# Fitting a helical minibinder to a WXG100 protein

A tryptophan sits on a loop between the long helices of this target, supplying the W of its family's Trp-X-Gly motif. The protein is a WXG100 family type VII secretion target from *Antribacter gilvus*, and its partner here was a 94-residue minibinder.

Target sequence: MAEGGMWGLNVSQVRELGQRLTQKAEEVDQIVNQVSAQVESVSWKGPDAERFKNEWNSQHKTALKKAAESLREAGRNATKNAQMQEQTSNQS

Starting binder: DDKFWKKAKKKFKEIADKLENPEEARRVRELIEQPRPKNSPNEALNLLSDFADLAILLIDEGDEEIIDTFIKIMKKIVKKFAEEAKEEEEEEED

This is the structural model for those sequences.
């Protein structure tokens, strides 16, 4: 997709895709922050609540943060691909 | 909720059919077909973890529709989980 050689995406569309992917990563971060804040601040008690807090903080929060980082990386890669396509088009 | 999840699973199956890497397609199908425990925050948590792992694979494909679908599902699962946690807190109050 990033290179294609097809008419699917032009340079401007690839650059905008990178911006949207970065924006989606911020949305995932906001979800992580909202859940983390609720887990820490709400008087949610009981064995199920304690297990969720432990698993959230030890496993699931990290997994979602990695997904957000991967989205940001995909956004940066899309921007680099747009720059490379511009350089190739300017070849002559 | 169950209708939303069923629609989401159908969408992911269609996306899995379009994935070029057959091993990734199989993992997506296995993940969405796997039975989950019900009636607990652990089900929502397991879904969050599984979809977080899946997001990395799906992002490598670079399909914006897949990423959008993933984020919409994640937002709904998190919102439902937060609502259920608040309901349990209110039930403890007299």

Every structure and binding outcome below was predicted by computer, not measured. A script chose the mutations and applied each set to the best design so far. Mutated positions always belong to the binder.

## 1. Gly62→Tyr + Ile67→Glu + Phe81→Tyr + Glu92→Arg

Gly62 lay in a loop and the other three residues in helix 4. None had known partners, because the starting binder could not be placed reliably on the target. With these mutations introduced, the predicted verdict for binding was impairment. The variant's placement was also uncertain, so contacts offered no explanation.

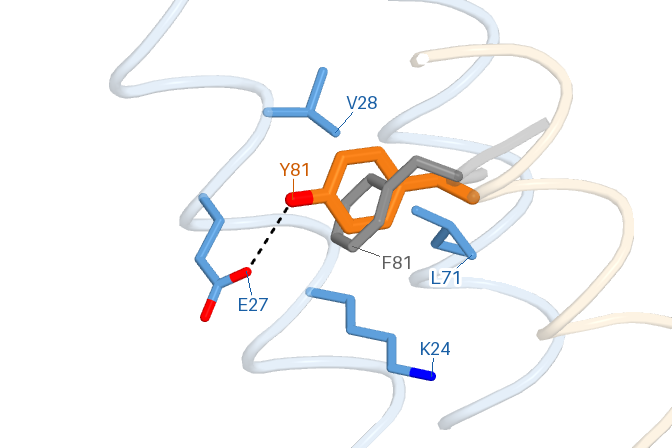
Phe81→Tyr, with the old binder laid onto the new pose, showing the old side chain in gray, the new in orange, and target Lys24, Glu27, Val28 and Leu71 in blue. Each close-up shows one of several predicted models, with close polar atoms joined by dashes; the text counts only contacts that most of the models share.

## 2. Ile56→Trp + Met74→Asp + Phe81→Tyr

This design enlarged Ile56 in helix 3 and added a charge and a hydroxyl to helix 4, all at positions without established contacts. Predicted binding, given these changes, dropped. No dependable pose emerged, and the loss could not be assigned to one mutation.

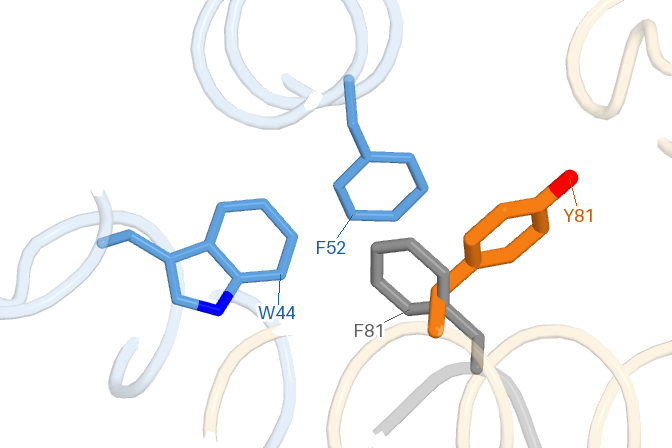
Phe81→Tyr beside target Trp44 and Phe52.

## 3. Pro41→Val + Asp53→Ile + Glu64→Gln + Met74→Val

Pro41 and Asp53 sat in helix 3, and Glu64 and Met74 in helix 4, their partners unknown. In this mutant, computed target binding was diminished. Removing two negative charges and adding branched hydrophobic side chains left the complex unresolved.

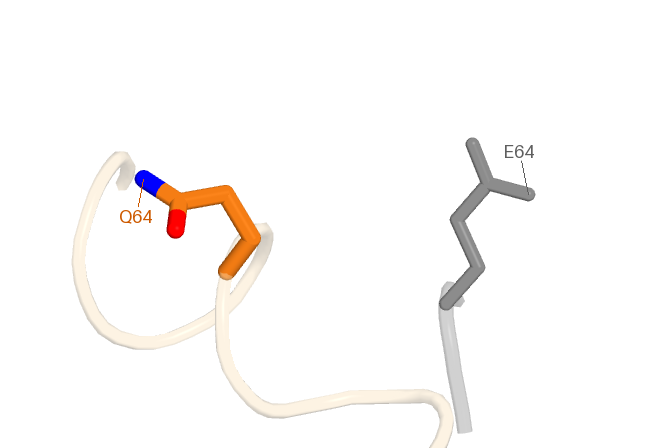
Glu64→Gln, with the old binder laid onto the new pose and no target residue near enough to draw.

## 4. Leu48→His + Asp68→Glu + Lys75→Leu + Glu92→Asn

Leu48 in helix 3 became more polar, while three charged residues changed in helix 4. In simulations of the complex, this variant was predicted to bind less favorably than the starting binder. Neither had a trustworthy pose from which to read a cause.

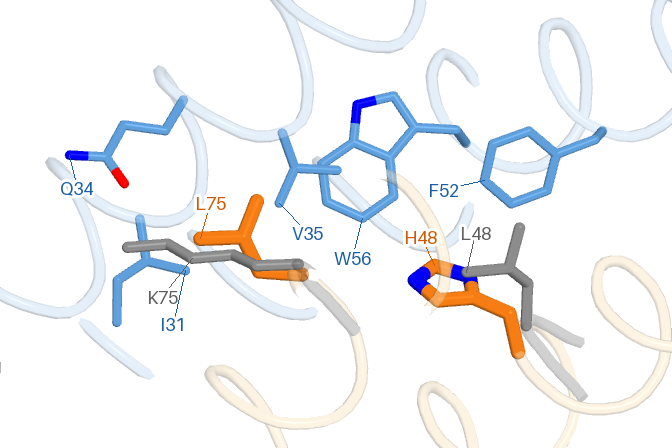
Lys75→Leu and Leu48→His, with the old binder laid onto the new pose, near target Ile31, Gln34, Val35, Phe52 and Trp56.

## 5. Ile59→Val + Asp68→Glu + Lys86→Arg

These conservative swaps shortened a hydrophobic side chain in helix 3 and preserved two charges in helix 4. After them, predicted affinity for the target was lower. With the interface still undefined, the reason remained unclear.

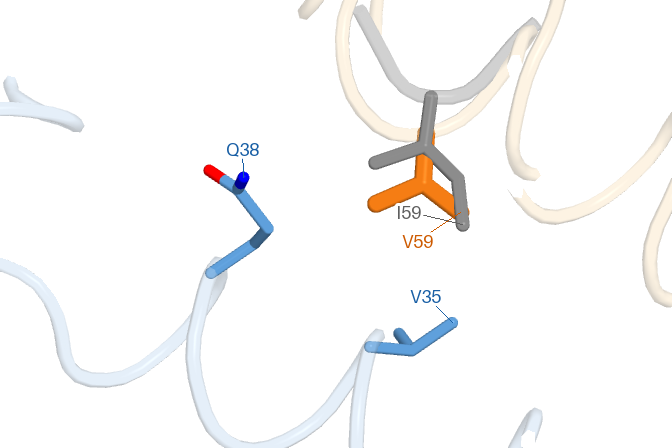
Ile59→Val, with the old binder laid onto the new pose, near target Val35 and Gln38.

## 6. Met74→Glu

Met74, a flexible, nonpolar residue in helix 4, had no assigned partner. With glutamate introduced, the computed verdict was impaired binding, and the starting binder remained the best design so far. The pose stayed uncertain. Designs 2 and 3 had also lost this methionine, tentatively suggesting that its combination of length and hydrophobicity was useful.

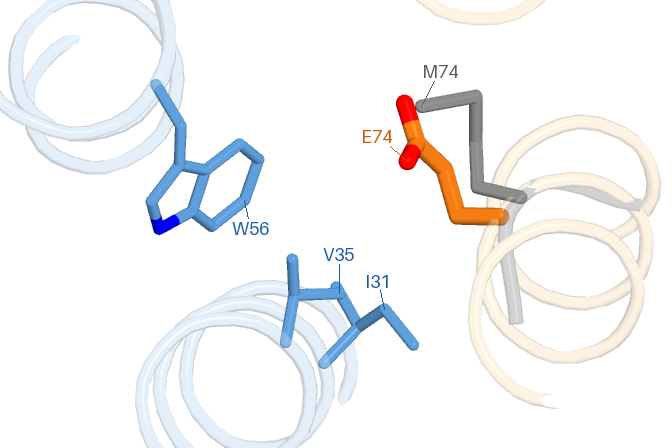
Met74→Glu, with the old binder laid onto the new pose, near target Ile31, Val35 and Trp56.

## 7. Ala55→Leu + Glu88→Val

Small Ala55 in helix 3 and charged Glu88 in helix 4, neither with known contacts, gave way to more hydrophobic residues. Given this pair, predicted binding rose sharply.

The binder now had a well-defined position. Leu55 grazed the target's Ala67 and Leu71, while Val88 rested against Trp44, the target's loop tryptophan. Covering nonpolar surface at two separate spots may have anchored the helices, though neither mutation was tested alone. Both were carried forward.

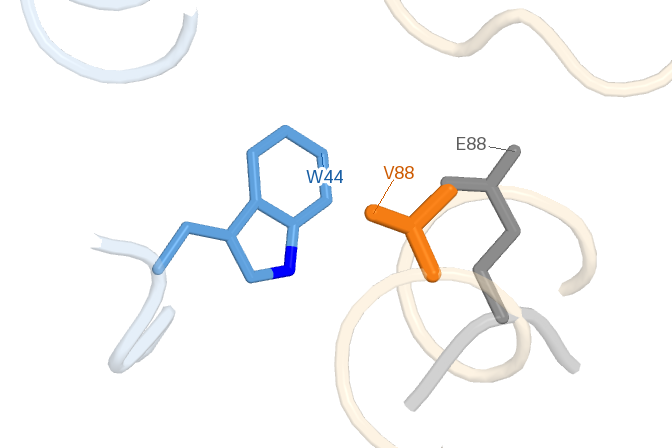
Glu88→Val beside target Trp44.

## 8. Leu48→Ile + Leu55→Glu

In helix 3, Leu48 lay against target Leu64, and Leu55 lightly touched target Ala67 and Leu71. The double mutant showed greatly diminished predicted binding. It lost the defined pose and was discarded. Burying a charge against that nonpolar patch would probably be costly, although isoleucine's different branching at position 48 may also have hurt.

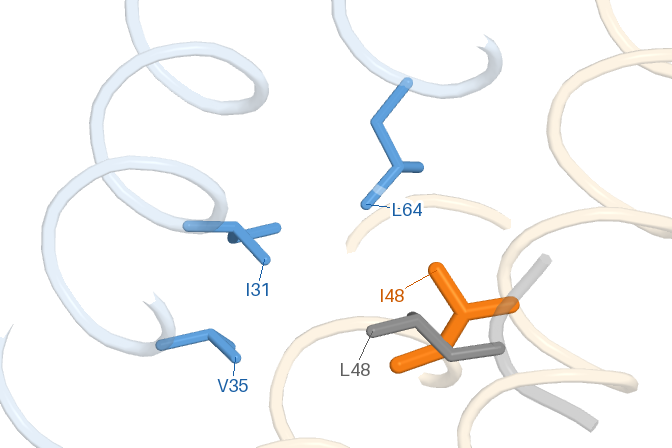
Leu48→Ile with target Ile31, Val35 and Leu64.

## 9. Ala85→Ile

Ala85 in helix 4 only just reached target Trp44. In simulations, the isoleucine variant was predicted to bind more favorably than the best design so far. Ile85 nestled against both Val42 and Trp44 of the target loop, suggesting that it filled a hydrophobic space that alanine had left open. The mutation was kept.

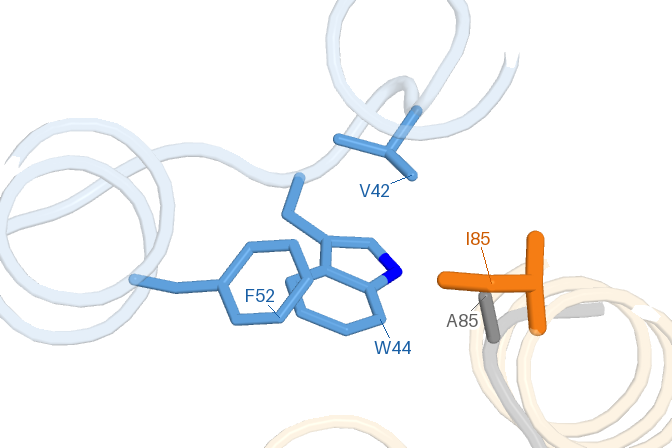
Ala85→Ile with target Val42, Trp44 and Phe52.

## 10. Asn42→Arg + Ala52→Leu + Asp68→Asn + Ala82→Gly

In helix 3, Asn42 touched target Phe52, and Ala52 fitted against target Ala63 and Leu64. In helix 4, Asp68 formed a salt bridge with target Lys24, and Ala82 brushed target Gln38. After the four mutations, predicted affinity was far lower.

No reliable pose survived, and the set was dropped. Leucine may have crowded a tight space, asparagine could not supply the salt bridge's charge, and glycine tends to destabilize helices. These possibilities could not be separated from each other or from the arginine's effect.

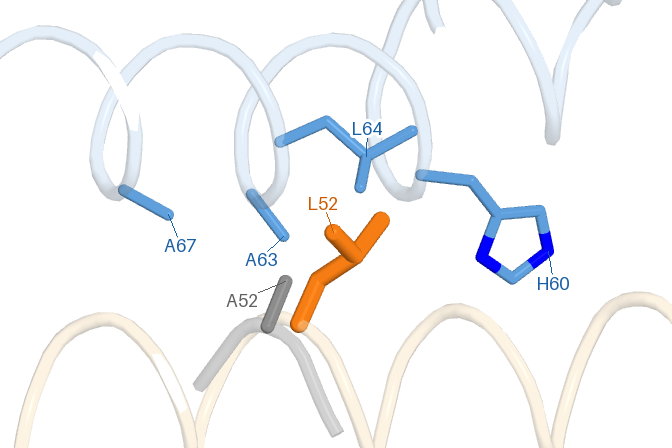
Ala52→Leu, with the variant laid onto the earlier pose, near target His60, Ala63, Leu64 and Ala67.

## 11. Glu89→Lys

Glu89 in helix 4 skimmed the target from Ser41 through Trp44. With its charge reversed, the predicted verdict was essentially no change. Lys89 leaned on target Ser41, and neither side chain formed a salt bridge, which may explain the indifference to charge. Glutamate stayed.

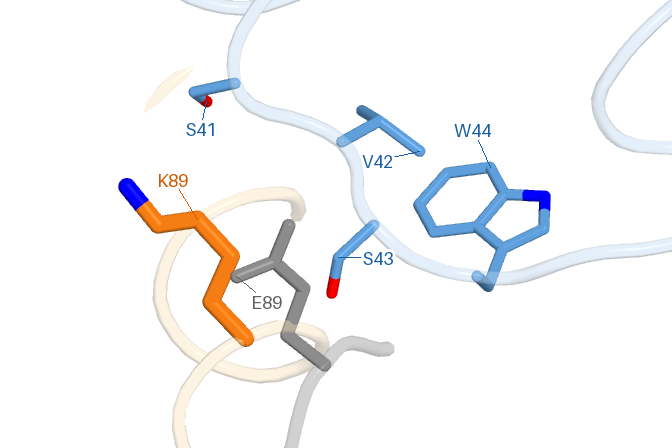
Glu89→Lys with target Ser41, Val42, Ser43 and Trp44.

## 12. Lys75→Arg + Phe81→Leu + Glu92→Gln + Asp94→Gln

Along helix 4, Lys75 formed a salt bridge with target Glu27 and touched target Ile31. Phe81 contacted the target's Val35, Gln38, Val39 and Phe52, and Glu92 hydrogen-bonded to target Trp44. Terminal Asp94 had no lasting partner. Given these mutations, predicted binding rose.

Arg75 kept lysine's partners, Leu81 retained target Val35 and Phe52, and Gln94 remained free. Gln92 lay against target Trp44 and Lys45, hydrogen-bonding to the latter's backbone. Elsewhere, binder Asn42 and Glu89 gained hydrogen bonds to target Glu55 and Ser43, respectively, and binder Met74 reached target Leu64. Binder Ala52, Ile67 and Val78 lost some packing. The gain may therefore reflect a resettling of the whole interface. All four mutations were carried forward.

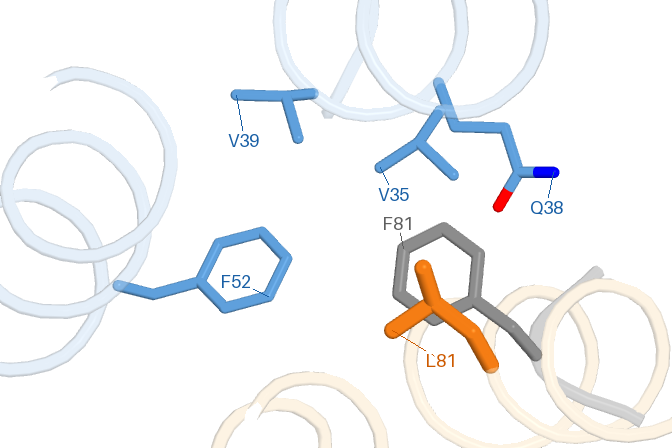
Phe81→Leu with target Val35, Gln38, Val39 and Phe52.

## 13. Ile56→Val + Leu58→Val + Ile59→Ala

Three side chains in helix 3 shrank. Ile56 had touched target Lys66, Ala67 and Ser70, Ile59 had touched target Ser70 and Leu71, and Leu58 had no consistent target contact. In this mutant, computed binding was enhanced.

Val56 let go of target Ser70, Ala59 kept its predecessor's partners, and Val58 stayed off the interface. Binder Leu55 now pressed against target Ala67, binder Ala52 regained target Ala63, and binder Glu64 packed against target Arg20. Less bulk plausibly let the helices fit more snugly. The trio was kept.

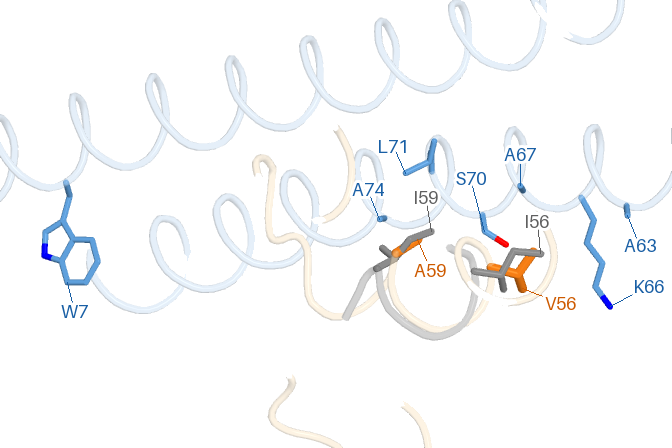
Ile56→Val and Ile59→Ala with target residues including Lys66, Ala67, Ser70 and Leu71.

## 14. Leu45→Tyr + Ile67→Val + Ile71→Thr

Leu45 in helix 3 sat among the rings of target Phe52, Trp56 and His60. In helix 4, Ile67 touched target Lys24 and Leu71, and Ile71 touched target Lys24, Glu27 and Val28. In simulations, this variant was predicted to bind far less favorably than the best design so far.

It could no longer be placed with confidence and was set aside. Tyrosine may have been too large for the aromatic cluster, while valine and threonine offered less hydrophobic surface.

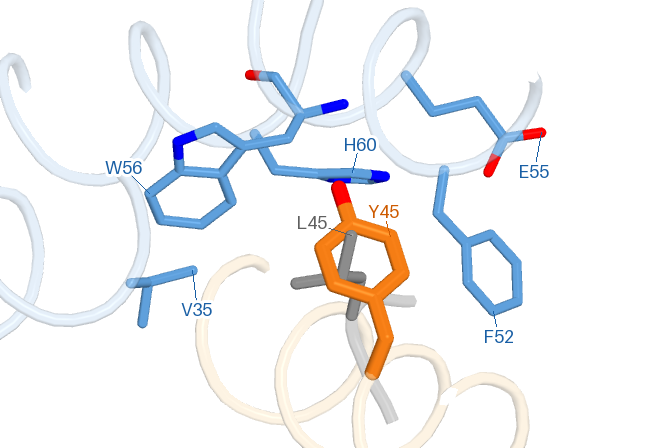
Leu45→Tyr with target Val35, Phe52, Glu55, Trp56 and His60.

## 15. Leu48→Tyr + Gln92→Leu

Leu48 rested on target Leu64, while Gln92 contacted target Trp44 and hydrogen-bonded to the backbone of target Lys45. After both were replaced, predicted affinity was much lower.

Tyr48 reached target Ile31 and Val35 as well as Leu64, and binder Leu45 gained a backbone hydrogen bond with target His60. However, Leu92 kept only target Trp44, and binder Val78 and Glu89 lost their packing against target Gln34 and Trp44, respectively. The bulky ring may have pried at the interface, compounding the loss of glutamine's hydrogen bond. Neither mutation was kept.

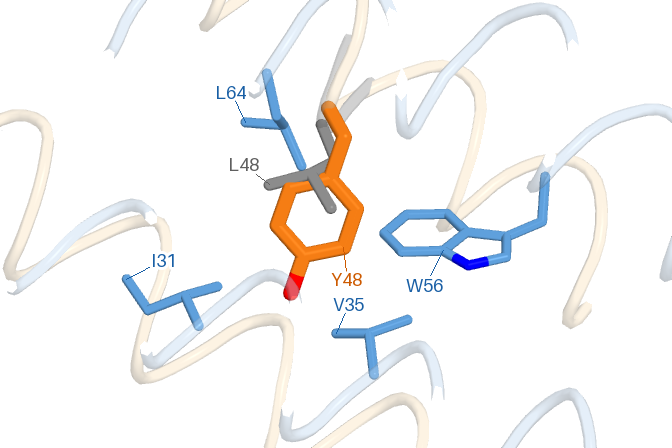
Leu48→Tyr with target Ile31, Val35, Trp56 and Leu64.

## 16. Asn46→Arg + Glu64→Arg + Met74→Thr

Asn46 in helix 3 hydrogen-bonded to target His60. In helix 4, Glu64 touched target Leu17 and formed salt bridges with target Arg20 and Lys24, while Met74 met target Leu64. With these mutations introduced, the predicted verdict was impairment.

Arg46 merely brushed target Glu55 and His60, and Thr74 switched to target Ile31. Arg64 put a positive charge beside target Arg20. Trading attraction for repulsion was a likely contributor, though it was not tested alone. The set was dropped.

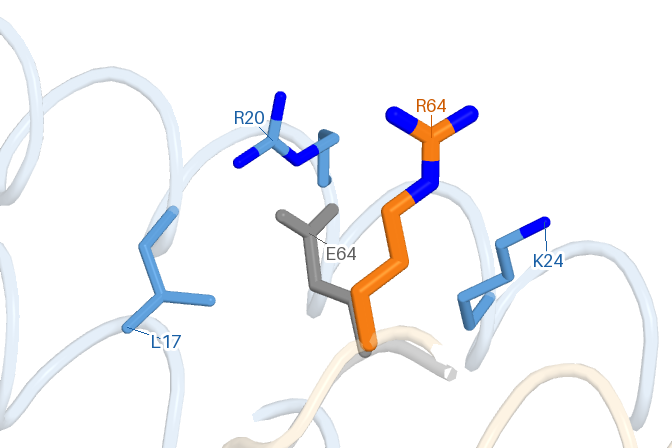
Glu64→Arg with target Leu17, Arg20 and Lys24.

## 17. Arg36→Pro + Asn46→Trp

Arg36 occupied a loop with no persistent target contact, and Asn46 held its hydrogen bond to target His60. Given this pair, predicted binding dropped.

Trp46 hydrogen-bonded to target Glu55 and lay against target Gln59 and His60, while binder Met74 lost target Leu64. As in design 16, a large side chain had replaced asparagine's hydrogen bond to the histidine, which may have mattered. Proline could also have strained the loop. Neither was kept.

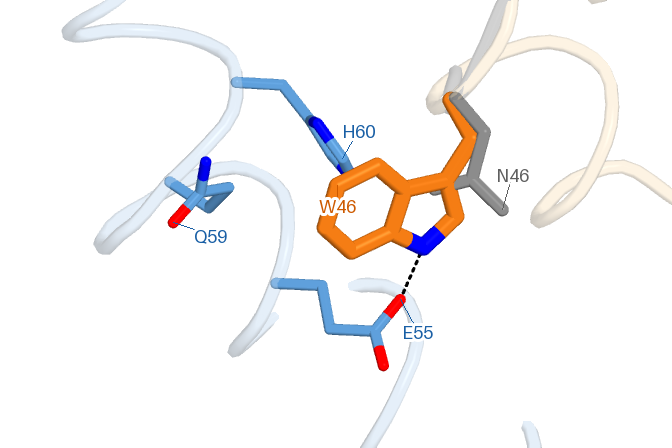
Asn46→Trp with target Glu55, Gln59 and His60.

## What this target wants from a binder

Design 13 was the overall best, with a confidently modeled interface and far better predicted binding than the start. It carried Ala55→Leu + Ile56→Val + Leu58→Val + Ile59→Ala + Lys75→Arg + Phe81→Leu + Ala85→Ile + Glu88→Val + Glu92→Gln + Asp94→Gln.

Final binder: DDKFWKKAKKKFKEIADKLENPEEARRVRELIEQPRPKNSPNEALNLLSDFADLLVLVADEGDEEIIDTFIKIMRKIVKKLAEEIKEVEEEQEQ

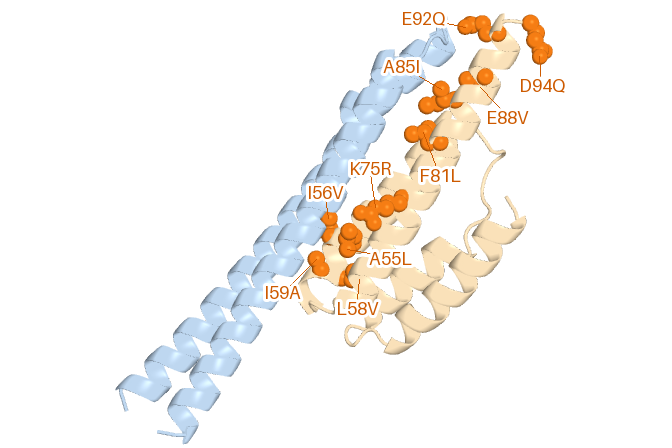
The final complex, with the target in pale blue, the binder in pale orange, and side chains that differ from the start as orange spheres.

The predictions favor branched hydrophobic residues at the target's tryptophan loop: binder Val88 on target Trp44, and binder Ile85, which ended up against target Val42 and Phe52. Ile85 was the only gain traced to a single mutation. Nearby, binder Glu89 and Gln92 supply hydrogen bonds to the loop's backbone, although position 89 tolerated lysine earlier on.

Along the target's helices, the models favor nonpolar side chains sized to fit. These include leucines at binder positions 45, 48, 55 and 81, isoleucines at 67 and 71, methionine at 74, and smaller residues at 52, 56 and 59. Around that core, they favor complementary polar groups: binder Glu64 and Asp68 facing the target's Arg20 and Lys24 patch, binder Arg75 facing target Glu27, and binder Asn42 and Asn46 hydrogen-bonding to target Glu55 and His60.

The predictions argue against negative charge at binder positions 55 and 74, positive charge at 64, and added bulk at 45, 46, 48 and 52. Most of those warnings come from combined mutations, so they are best treated as leads to test one at a time.